# Antibody Fv variants against a bacterial DUF861 domain-containing protein

Target, a DUF861 domain-containing protein: MSASIVRLDGEVEADTSEPAGDRLIAGHPRMEVRNYFADGTQQFFAGRWSATRGKWRIRYTENELCVMTAGRVVLESTTGQRCTFGPGDAFVVPAGFVGTWEVIEDCAKIYAIFESKD

Starting Fv, with heavy chain (HC) and light chain (LC) each numbered sequentially: VH: EVQLVESGGGLVKPGGSLRLSCAASGFTFSDHSMHWVRQTPEKRLEWVATINKDGSRTYFPDSVKGRFTISRDNAKNSLYLQMNSLRAEDTAVYYCARTGVIPNGNWLFALDVWGQGTTVTVSS VL: DIVMTQTPLSLSVTPGQPASISCKSSQRLSLSHGFSYLNWYLQKPGQSPQLLIYYESDRFSGVPDRFSGSGSGTDFTLKISRVEAEDVGVYYCMQLSKYPYTFGGGTKVEIK

The predicted pose of the binder on its target:
Amino acid sequence: MSASIVRLDGEVEADTSEPAGDRLIAGHPRMEVRNYFADGTQQFFAGRWSATRGKWRIRYTENELCVMTAGRVVLESTTGQRCTFGPGDAFVVPAGFVGTWEVIEDCAKIYAIFESKD
Amino acid sequence: EVQLVESGGGLVKPGGSLRLSCAASGFTFSDHSMHWVRQTPEKRLEWVATINKDGSRTYFPDSVKGRFTISRDNAKNSLYLQMNSLRAEDTAVYYCARTGVIPNGNWLFALDVWGQGTTVTVSS
Amino acid sequence: DIVMTQTPLSLSVTPGQPASISCKSSQRLSLSHGFSYLNWYLQKPGQSPQLLIYYESDRFSGVPDRFSGSGSGTDFTLKISRVEAEDVGVYYCMQLSKYPYTFGGGTKVEIK
């Protein structure tokens, strides 16, 4: 059978979460993830994510393309790089990034993730 | 030298209470989130409680929520675990542990220093 | 709750030979916003646990380079390239990605 095109807008139940408390810096953020696609090797993923206002520490083991669809966020690395993103902005958070994610206005993004097995 | 020293363990009957203490030295205690982890007689490790740096947020697994309280006194470099309504399954060695820091002063999400443990036995 | 499954339960190793310990999680430890924190501990006989590896693969200060960690997602491995007598004890993996924080059941390493 040939593979089918997957839309990122169908019925998928959200996985809800919040940052672990020792990673939380400010607020009471709530996150939702809808993962619409995972490839057969479990290395490539695509979906939608949203979060409410707050700030927390992050560390990435994956490369993630983010395309903001709503809100305003600030990413800051432990080395001092600081970037602000809003609707329509696209960026990559590379594997190995350590820093913070701050939600200024409740936000949403489309994502694509690649996770290396090596 | 960085040290954590637990005390307050002992033998207690089911339904009883104990208060554990952890004395910290050799580091700035108020810079670290603190944890209690227990080791059962079967040698399983179980996370029991977390408290953030200023004590404003606490976290527990469902197995102890409502029965255990974690607190800290940053002026005394001390961490506490109040254990109420104790059950036989709470029998364990209780360790205190800290969340670490990496060399540039950022936090390390790992329990990098553990105390020697204090033994709690809950039996009839 | 994320269940961490370690294999083997025990290992008996000739000094100088390699050892490999597996840790598998019941859920992926991260998917978006990278909360994947998998650490390895060694508990030597009569001692409290000590940190060996943090963040899947980074050696903690003072840990010899014969220890290495790898893996991501659900599959993680600790390797000891040449086991020495001081490496005897029980090895645990721990995830700090989601509450409740959970440990693997342990792998006992002995010298034969």
């Amino acid at each position: 059978m040939s593979a089918s095109i997957v839309r990122l807008d169908g019925e998928v139940e959200a996985d809800t979460s919040e940052p672990a408390g020792d990673r939380l810096i400010a607020g009471h953020p709530r996150m939702e993830v809808r993962n619409y696609f995972a490839d057969g090797t479990q290395q490539f993923f695509a979906g939608r994510w949203s979060a409410t206002r707050g700030k927390w520490r992050i560390r990435y083991t994956e490369n993630e393309l983010c395309v903001m669809t709503a809100g305003r966020v600030v990413l800051e690395s432990t080395t001092g790089q600081r970037c602000t993103f809003g609707p329509g902005d696209a960026f990559v958070v590379p594997a190995g990034f350590v820093g913070t994610w701050e939600v200024i206005e409740d936000c949403a993004k489309i994502y694509a993730i690649f996770e290396s097995k090596d | 030298e960085v040290q954590l020293v637990e005390s307050g363990g002992g033998l207690v009957k089911p339904g009883g209470s104990l208060r554990l203490s952890c004395a910290a030295s050799g580091f700035t205690f108020s810079d670290h989130s603190m944890h209690w982890v227990r080791q059962t007689p079967e040698k399983r490790l179980e996370w029991v409680a977390t408290i953030n740096k200023d004590g404003s947020r606490t976290y527990f697994p469902d197995s102890v929520k409502g029965r255990f309280t974690i607190s800290r006194d940053n002026a005394k470099n001390s961490l506490y675990l109040q254990m109420n309504s104790l059950r036989a399954e709470d029998t364990a060695v209780y360790y205190c542990a800290r969340t670490g820091v990496i060399p540039n002063g950022n936090w390390l999400f790992a329990l990098d220093v553990w105390g020697q443990g204090t033994t709690v036995t809950v039996s009839s | 709750d994320i269940v961490m499954t370690q294999t083997p339960l025990s290992l008996s190793v000739t000094p100088g030979q390699p050892a490999s310990i597996s840790c598998k999680s019941s859920q992926r430890l991260s998917l978006s916003h990278g909360f994947s924190y998998l650490n390895w501990y060694l508990q030597k006989p009569g001692q409290s646990p000590q940190l060996l590896i943090y963040y899947e693969s980074d050696r903690f200060s003072g840990v010899p380079d014969r220890f290495s960690g790898s893996g991501s997602g659900t599959d993680f491995t600790l390797k000891i390239s040449r086991v020495e007598a001081e490496d005897v004890g029980v090895y645990y993996c721990m995830q700090l990605s989601k509450y409740p924080y959970t440990f693997g059941g342990g792998t006992k390493v002995e010298i034969k």

All structures and effects on binding were computed from a model's assessment of the interface, and none was measured.

## Candidate 1

Mutating LC S to Y at position 97 gave a poorer predicted binder than the starting sequence. Neither could be placed reliably on the target, so no contacts explained the difference. The start remained the parent sequence.

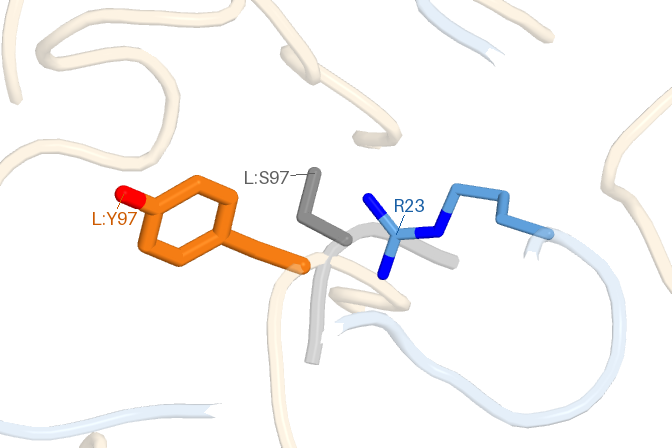
LC S to Y at position 97 near target R23, with the old side chain gray, the new one orange and the target blue. Throughout, dashed lines are the polar contacts of just the one model drawn; some don't hold up in repeat predictions, and the text doesn't count them.

## Candidate 2

HC T to E at position 99 and LC H to Q at position 33 together came out ahead in the prediction. The Fv now had a credible placement. LC Q33 lay against target M31, W49, W56 and W101 and hydrogen-bonded to W56, a plausible fit for a flexible, neutral amide among aromatic rings. HC E99 sat near target D22 despite their shared negative charge. Neither mutation could be credited alone, and both entered the parent sequence.

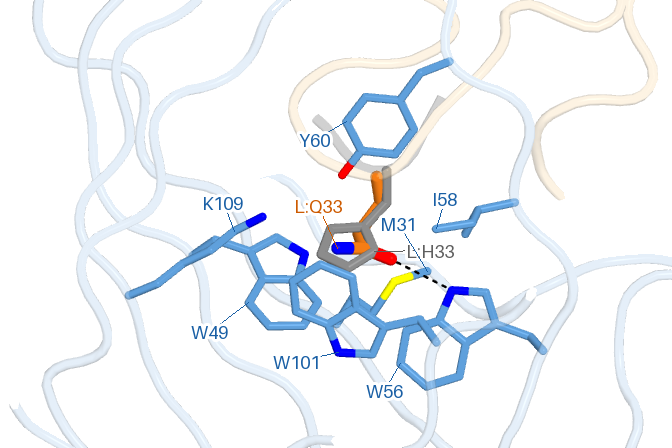
LC H to Q at position 33, with target M31, W49, W56, I58, Y60, W101 and K109.

## Candidate 3

Pairing LC G to H at position 34 with LC S to E at position 97 produced a poorer predicted binder. LC G34 had grazed target residues R59 through E62, and LC S97 had brushed target A20 and R23. The candidate had no reliable placement. Either site may have lacked room for a larger side chain, and both mutations were dropped.

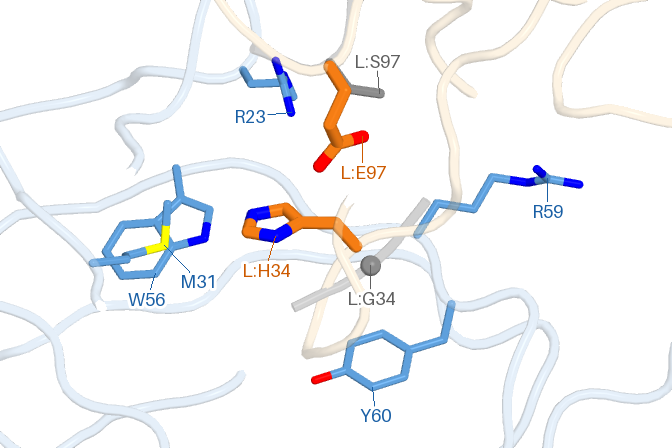
LC G to H at position 34 and S to E at position 97, with target R23, M31, W56, R59 and Y60.

## Candidate 4

LC S to K at position 32 fell far behind in the prediction and was discarded. The serine had hydrogen-bonded to target E64 and K109 through its hydroxyl and to W49 and E62 through its backbone, while resting on Y111. With lysine, the binding mode became uncertain. A long, charged side chain probably could not fit this close polar network.

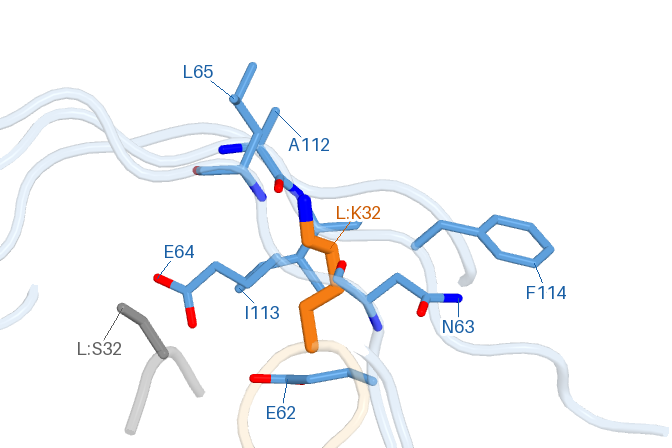
LC S to K at position 32, overlaid on the earlier pose, with target E62 through L65 and A112 through F114.

## Candidate 5

With LC L to N at position 96, the Fv was a better predicted binder and became the parent sequence. Both residues hydrogen-bonded to target R23 through the backbone, so the contacts did not explain the gain.

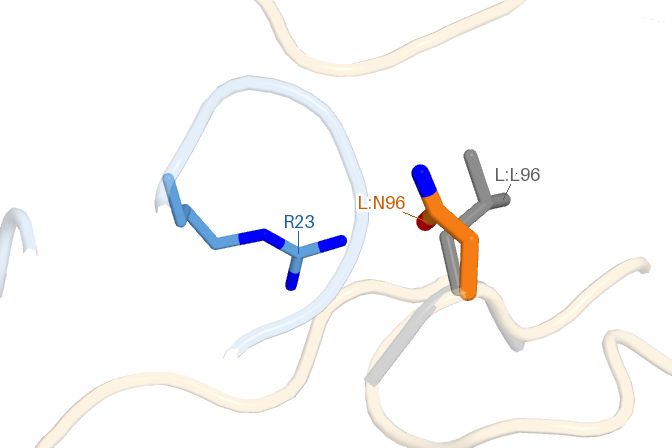
LC L to N at position 96, beside target R23.

## Candidate 6

HC Y to P at position 59 and LC Y to R at position 101 made a much poorer predicted binder. HC Y59 had only skimmed target E18 and L24, whereas LC Y101 had lain against target A20 and hydrogen-bonded to the G21 backbone. The Fv now docked differently, and neither new residue held a consistent contact. Losing the tyrosine contacts, distorting the HC loop with proline, or both could have been responsible. Neither mutation was kept.

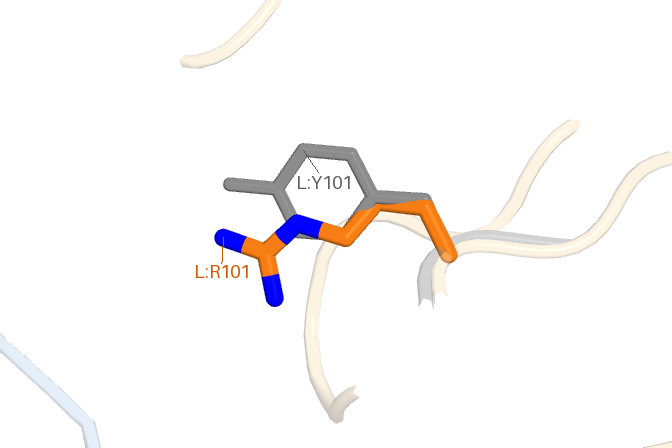
LC Y to R at position 101, with the old binder overlaid on the new pose and no target residue near enough to draw.

## Candidate 7

Changing HC R to Y at position 57 left the candidate far behind the parent sequence in the prediction. The arginine had rested on target L24 and hydrogen-bonded to the G27 backbone, while the variant could not be docked convincingly. A rigid ring presumably could not reproduce that reach and bonding geometry, and arginine stayed.

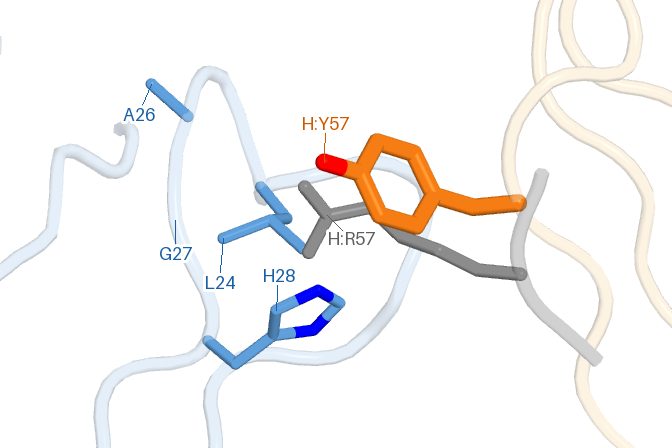
HC R to Y at position 57, with target L24, A26, G27 and H28.

## Candidate 8

HC E to Y at position 99, combined with LC S to K at position 32, gave a much poorer predicted binder and was set aside. HC Y99 still touched target D22 but lost the hydrogen bond to its backbone. LC K32 merely grazed target S17 and E62, without the serine's hydrogen bonds. A new salt bridge from LC D58 to target R59 did not compensate. Candidate 4 suggested that the lysine accounted for much of the loss.

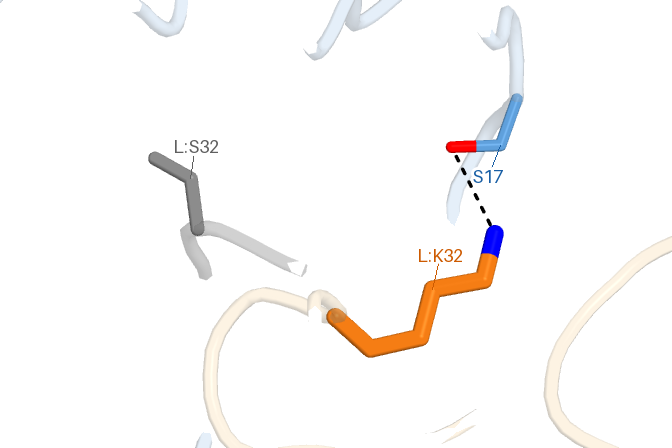
LC S to K at position 32 near target S17, with the old binder overlaid on the new pose.

## Candidate 9

LC S to Y at position 97, now made on the current parent sequence, came out far behind in the prediction. Serine had only lightly touched target A20 and R23, yet tyrosine left no dependable placement. Together with candidates 1 and 3, this suggested limited space at the position. Serine was retained.

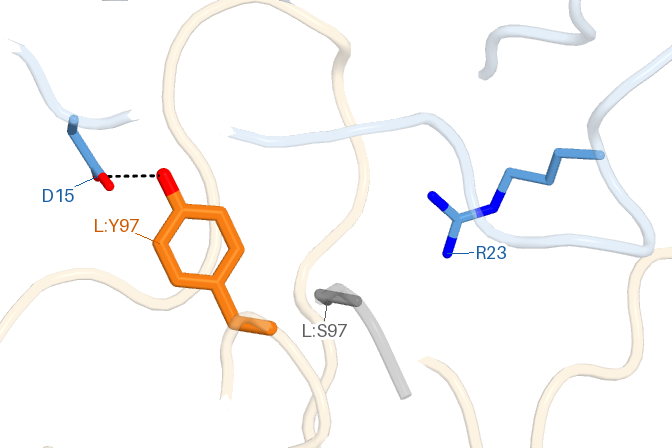
LC S to Y at position 97, with target D15 and R23.

## Candidate 10

The candidate carrying HC W to T at position 107 and LC L to V at position 31 was a much poorer predicted binder. HC W107 had lain against target R57 and G99, while threonine only brushed target A20. LC L31 had contacted target N35, F45 and I113, while valine met Y111. The Fv shifted, and HC S33, E99 and F109 each lost a contact with target D22. The larger side chains probably helped seat the Fv, though their roles were not separated. Both were retained.

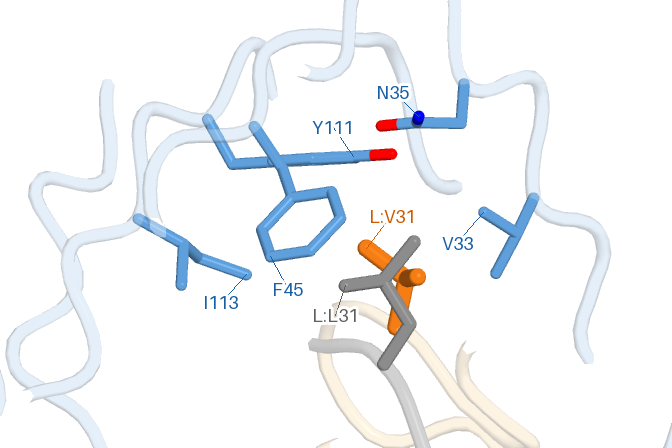
LC L to V at position 31, with target V33, N35, F45, Y111 and I113.

## Candidate 11

LC F to D at position 35 and LC E to I at position 56 came out far ahead in the prediction, and both joined the parent sequence. LC F35 had rested on target R59 and T61, with a backbone hydrogen bond to R59. Aspartate only skimmed target R23, R57, I58 and R59. LC I56 grazed target T61, where glutamate had held no consistent contact.

Nearby, LC Y55 gained contact with target T61 and a hydrogen bond to the R59 backbone, and the LC S32 backbone bonded to target K109. Removing the phenyl ring may have let LC Y55 approach, and an acid may have suited the surrounding arginines, but neither mutation was tested alone.

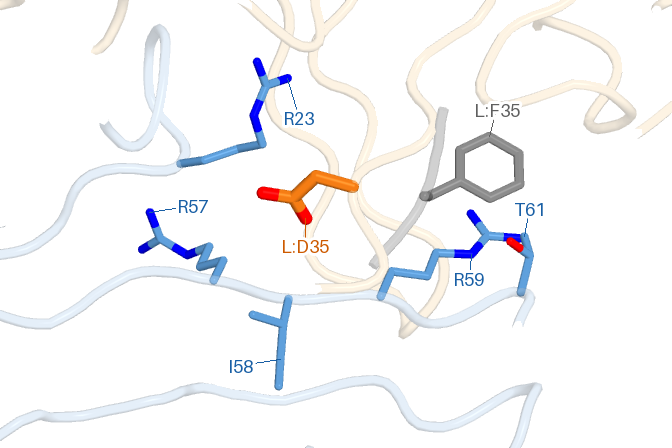
LC F to D at position 35, with target R23, R57, I58, R59 and T61.

## Candidate 12

On its own, HC E to Y at position 99 yielded a poorer predicted binder and was not kept. Tyrosine removed the like-charge pairing with target D22 and hydrogen-bonded to target R23. However, glutamate's bond to the D22 backbone disappeared, as did contacts from HC S33 and F109 to that residue. These losses apparently outweighed the gains, which included a bond from HC H35 to target D22.

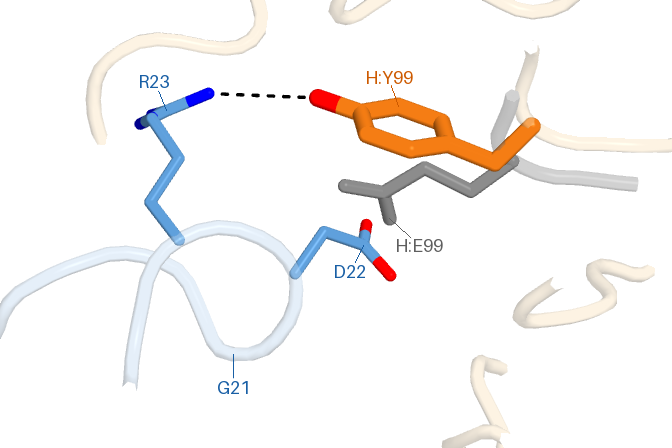
HC E to Y at position 99, with target G21, D22 and R23.

## Candidate 13

LC Y to I at position 55 finished behind the parent sequence in the prediction. Isoleucine still touched target R59 but lost the hydrogen bond to its backbone and the contact with T61. LC S32 also lost contacts with target W49 and K109. Although LC D35 gained a salt bridge with target R59, tyrosine's reach and hydroxyl seemed to matter more, and it stayed.

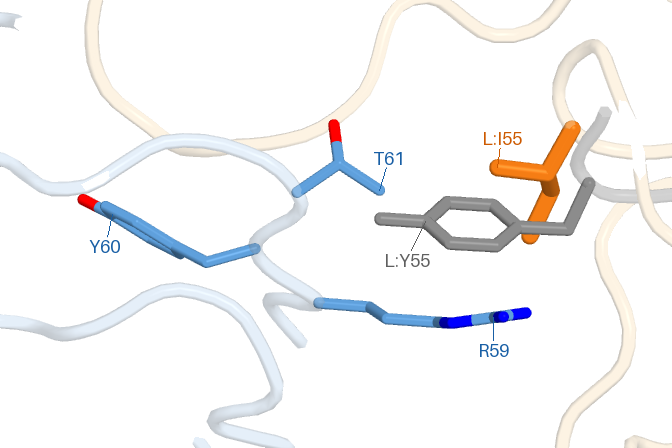
LC Y to I at position 55, with target R59, Y60 and T61.

## Candidate 14

Mutating HC N to S at position 106 and LC Y to H at position 99 gave a poorer predicted binder. HC S106 hydrogen-bonded to target R59, which asparagine had only grazed. LC H99 kept contact with target A20 but lost E18 and the bond to the G21 backbone. The shorter ring may have been the cost, though the pair left this unresolved. Both mutations were dropped.

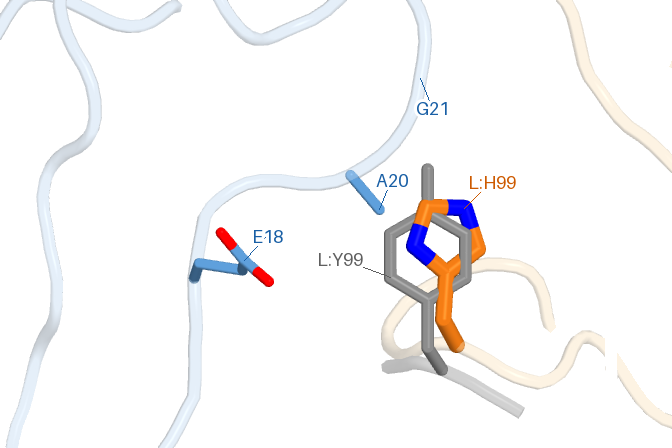
LC Y to H at position 99, with target E18, A20 and G21.

## Candidate 15

LC Y to L at position 55 came out behind in the prediction, leaving the parent sequence unchanged. Like isoleucine, leucine touched target R59 without bonding to its backbone or reaching T61, and LC S32 again lost contacts. Hydrophobic bulk alone appeared insufficient here.

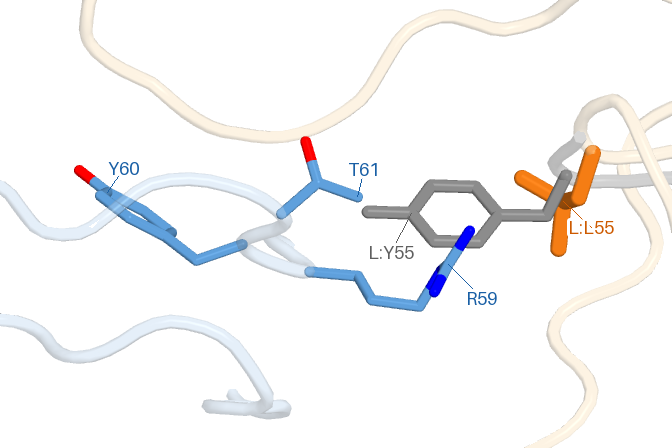
LC Y to L at position 55, with target R59, Y60 and T61.

## Overall result

Candidate 11 was the best predicted binder, far ahead of the start. It carried HC T to E at position 99 and, in the LC, H to Q at position 33, F to D at position 35, E to I at position 56 and L to N at position 96.

Final sequence: VH: EVQLVESGGGLVKPGGSLRLSCAASGFTFSDHSMHWVRQTPEKRLEWVATINKDGSRTYFPDSVKGRFTISRDNAKNSLYLQMNSLRAEDTAVYYCAREGVIPNGNWLFALDVWGQGTTVTVSS VL: DIVMTQTPLSLSVTPGQPASISCKSSQRLSLSQGDSYLNWYLQKPGQSPQLLIYYISDRFSGVPDRFSGSGSGTDFTLKISRVEAEDVGVYYCMQNSKYPYTFGGGTKVEIK

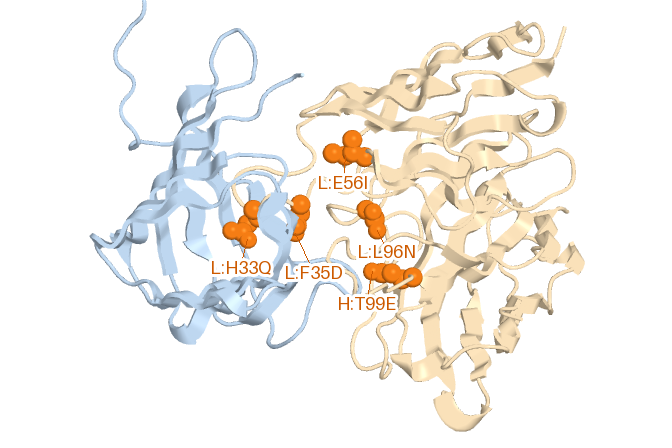
The final complex, with the target pale blue, the binder pale orange and side chains that differ from the start as orange spheres.

## What the predictions favored for this target

In the first LC binding loop, the predictions favored a small hydroxyl at position 32 for target E64 and K109. They also favored leucine at LC 31 against target F45 and I113, and a neutral amide at LC 33 among the target's tryptophans, though both were changed only in pairs. LC D35 and I56 were likewise favored together.

Tyrosines at LC 55, 99 and 101 combined ring contacts with hydrogen bonds to the target backbone at R59 or G21, with the clearest evidence at 55. On the HC, the preferred residues were a long hydrogen-bond donor at 57, a broad aromatic at 107 (tested only in a pair), and glutamate at 99 despite nearby target D22.

The changes to avoid, by these predictions, were lysine at LC 32, bulk at LC 97, aliphatic replacements at LC 55, and tyrosine at HC 57 or 99.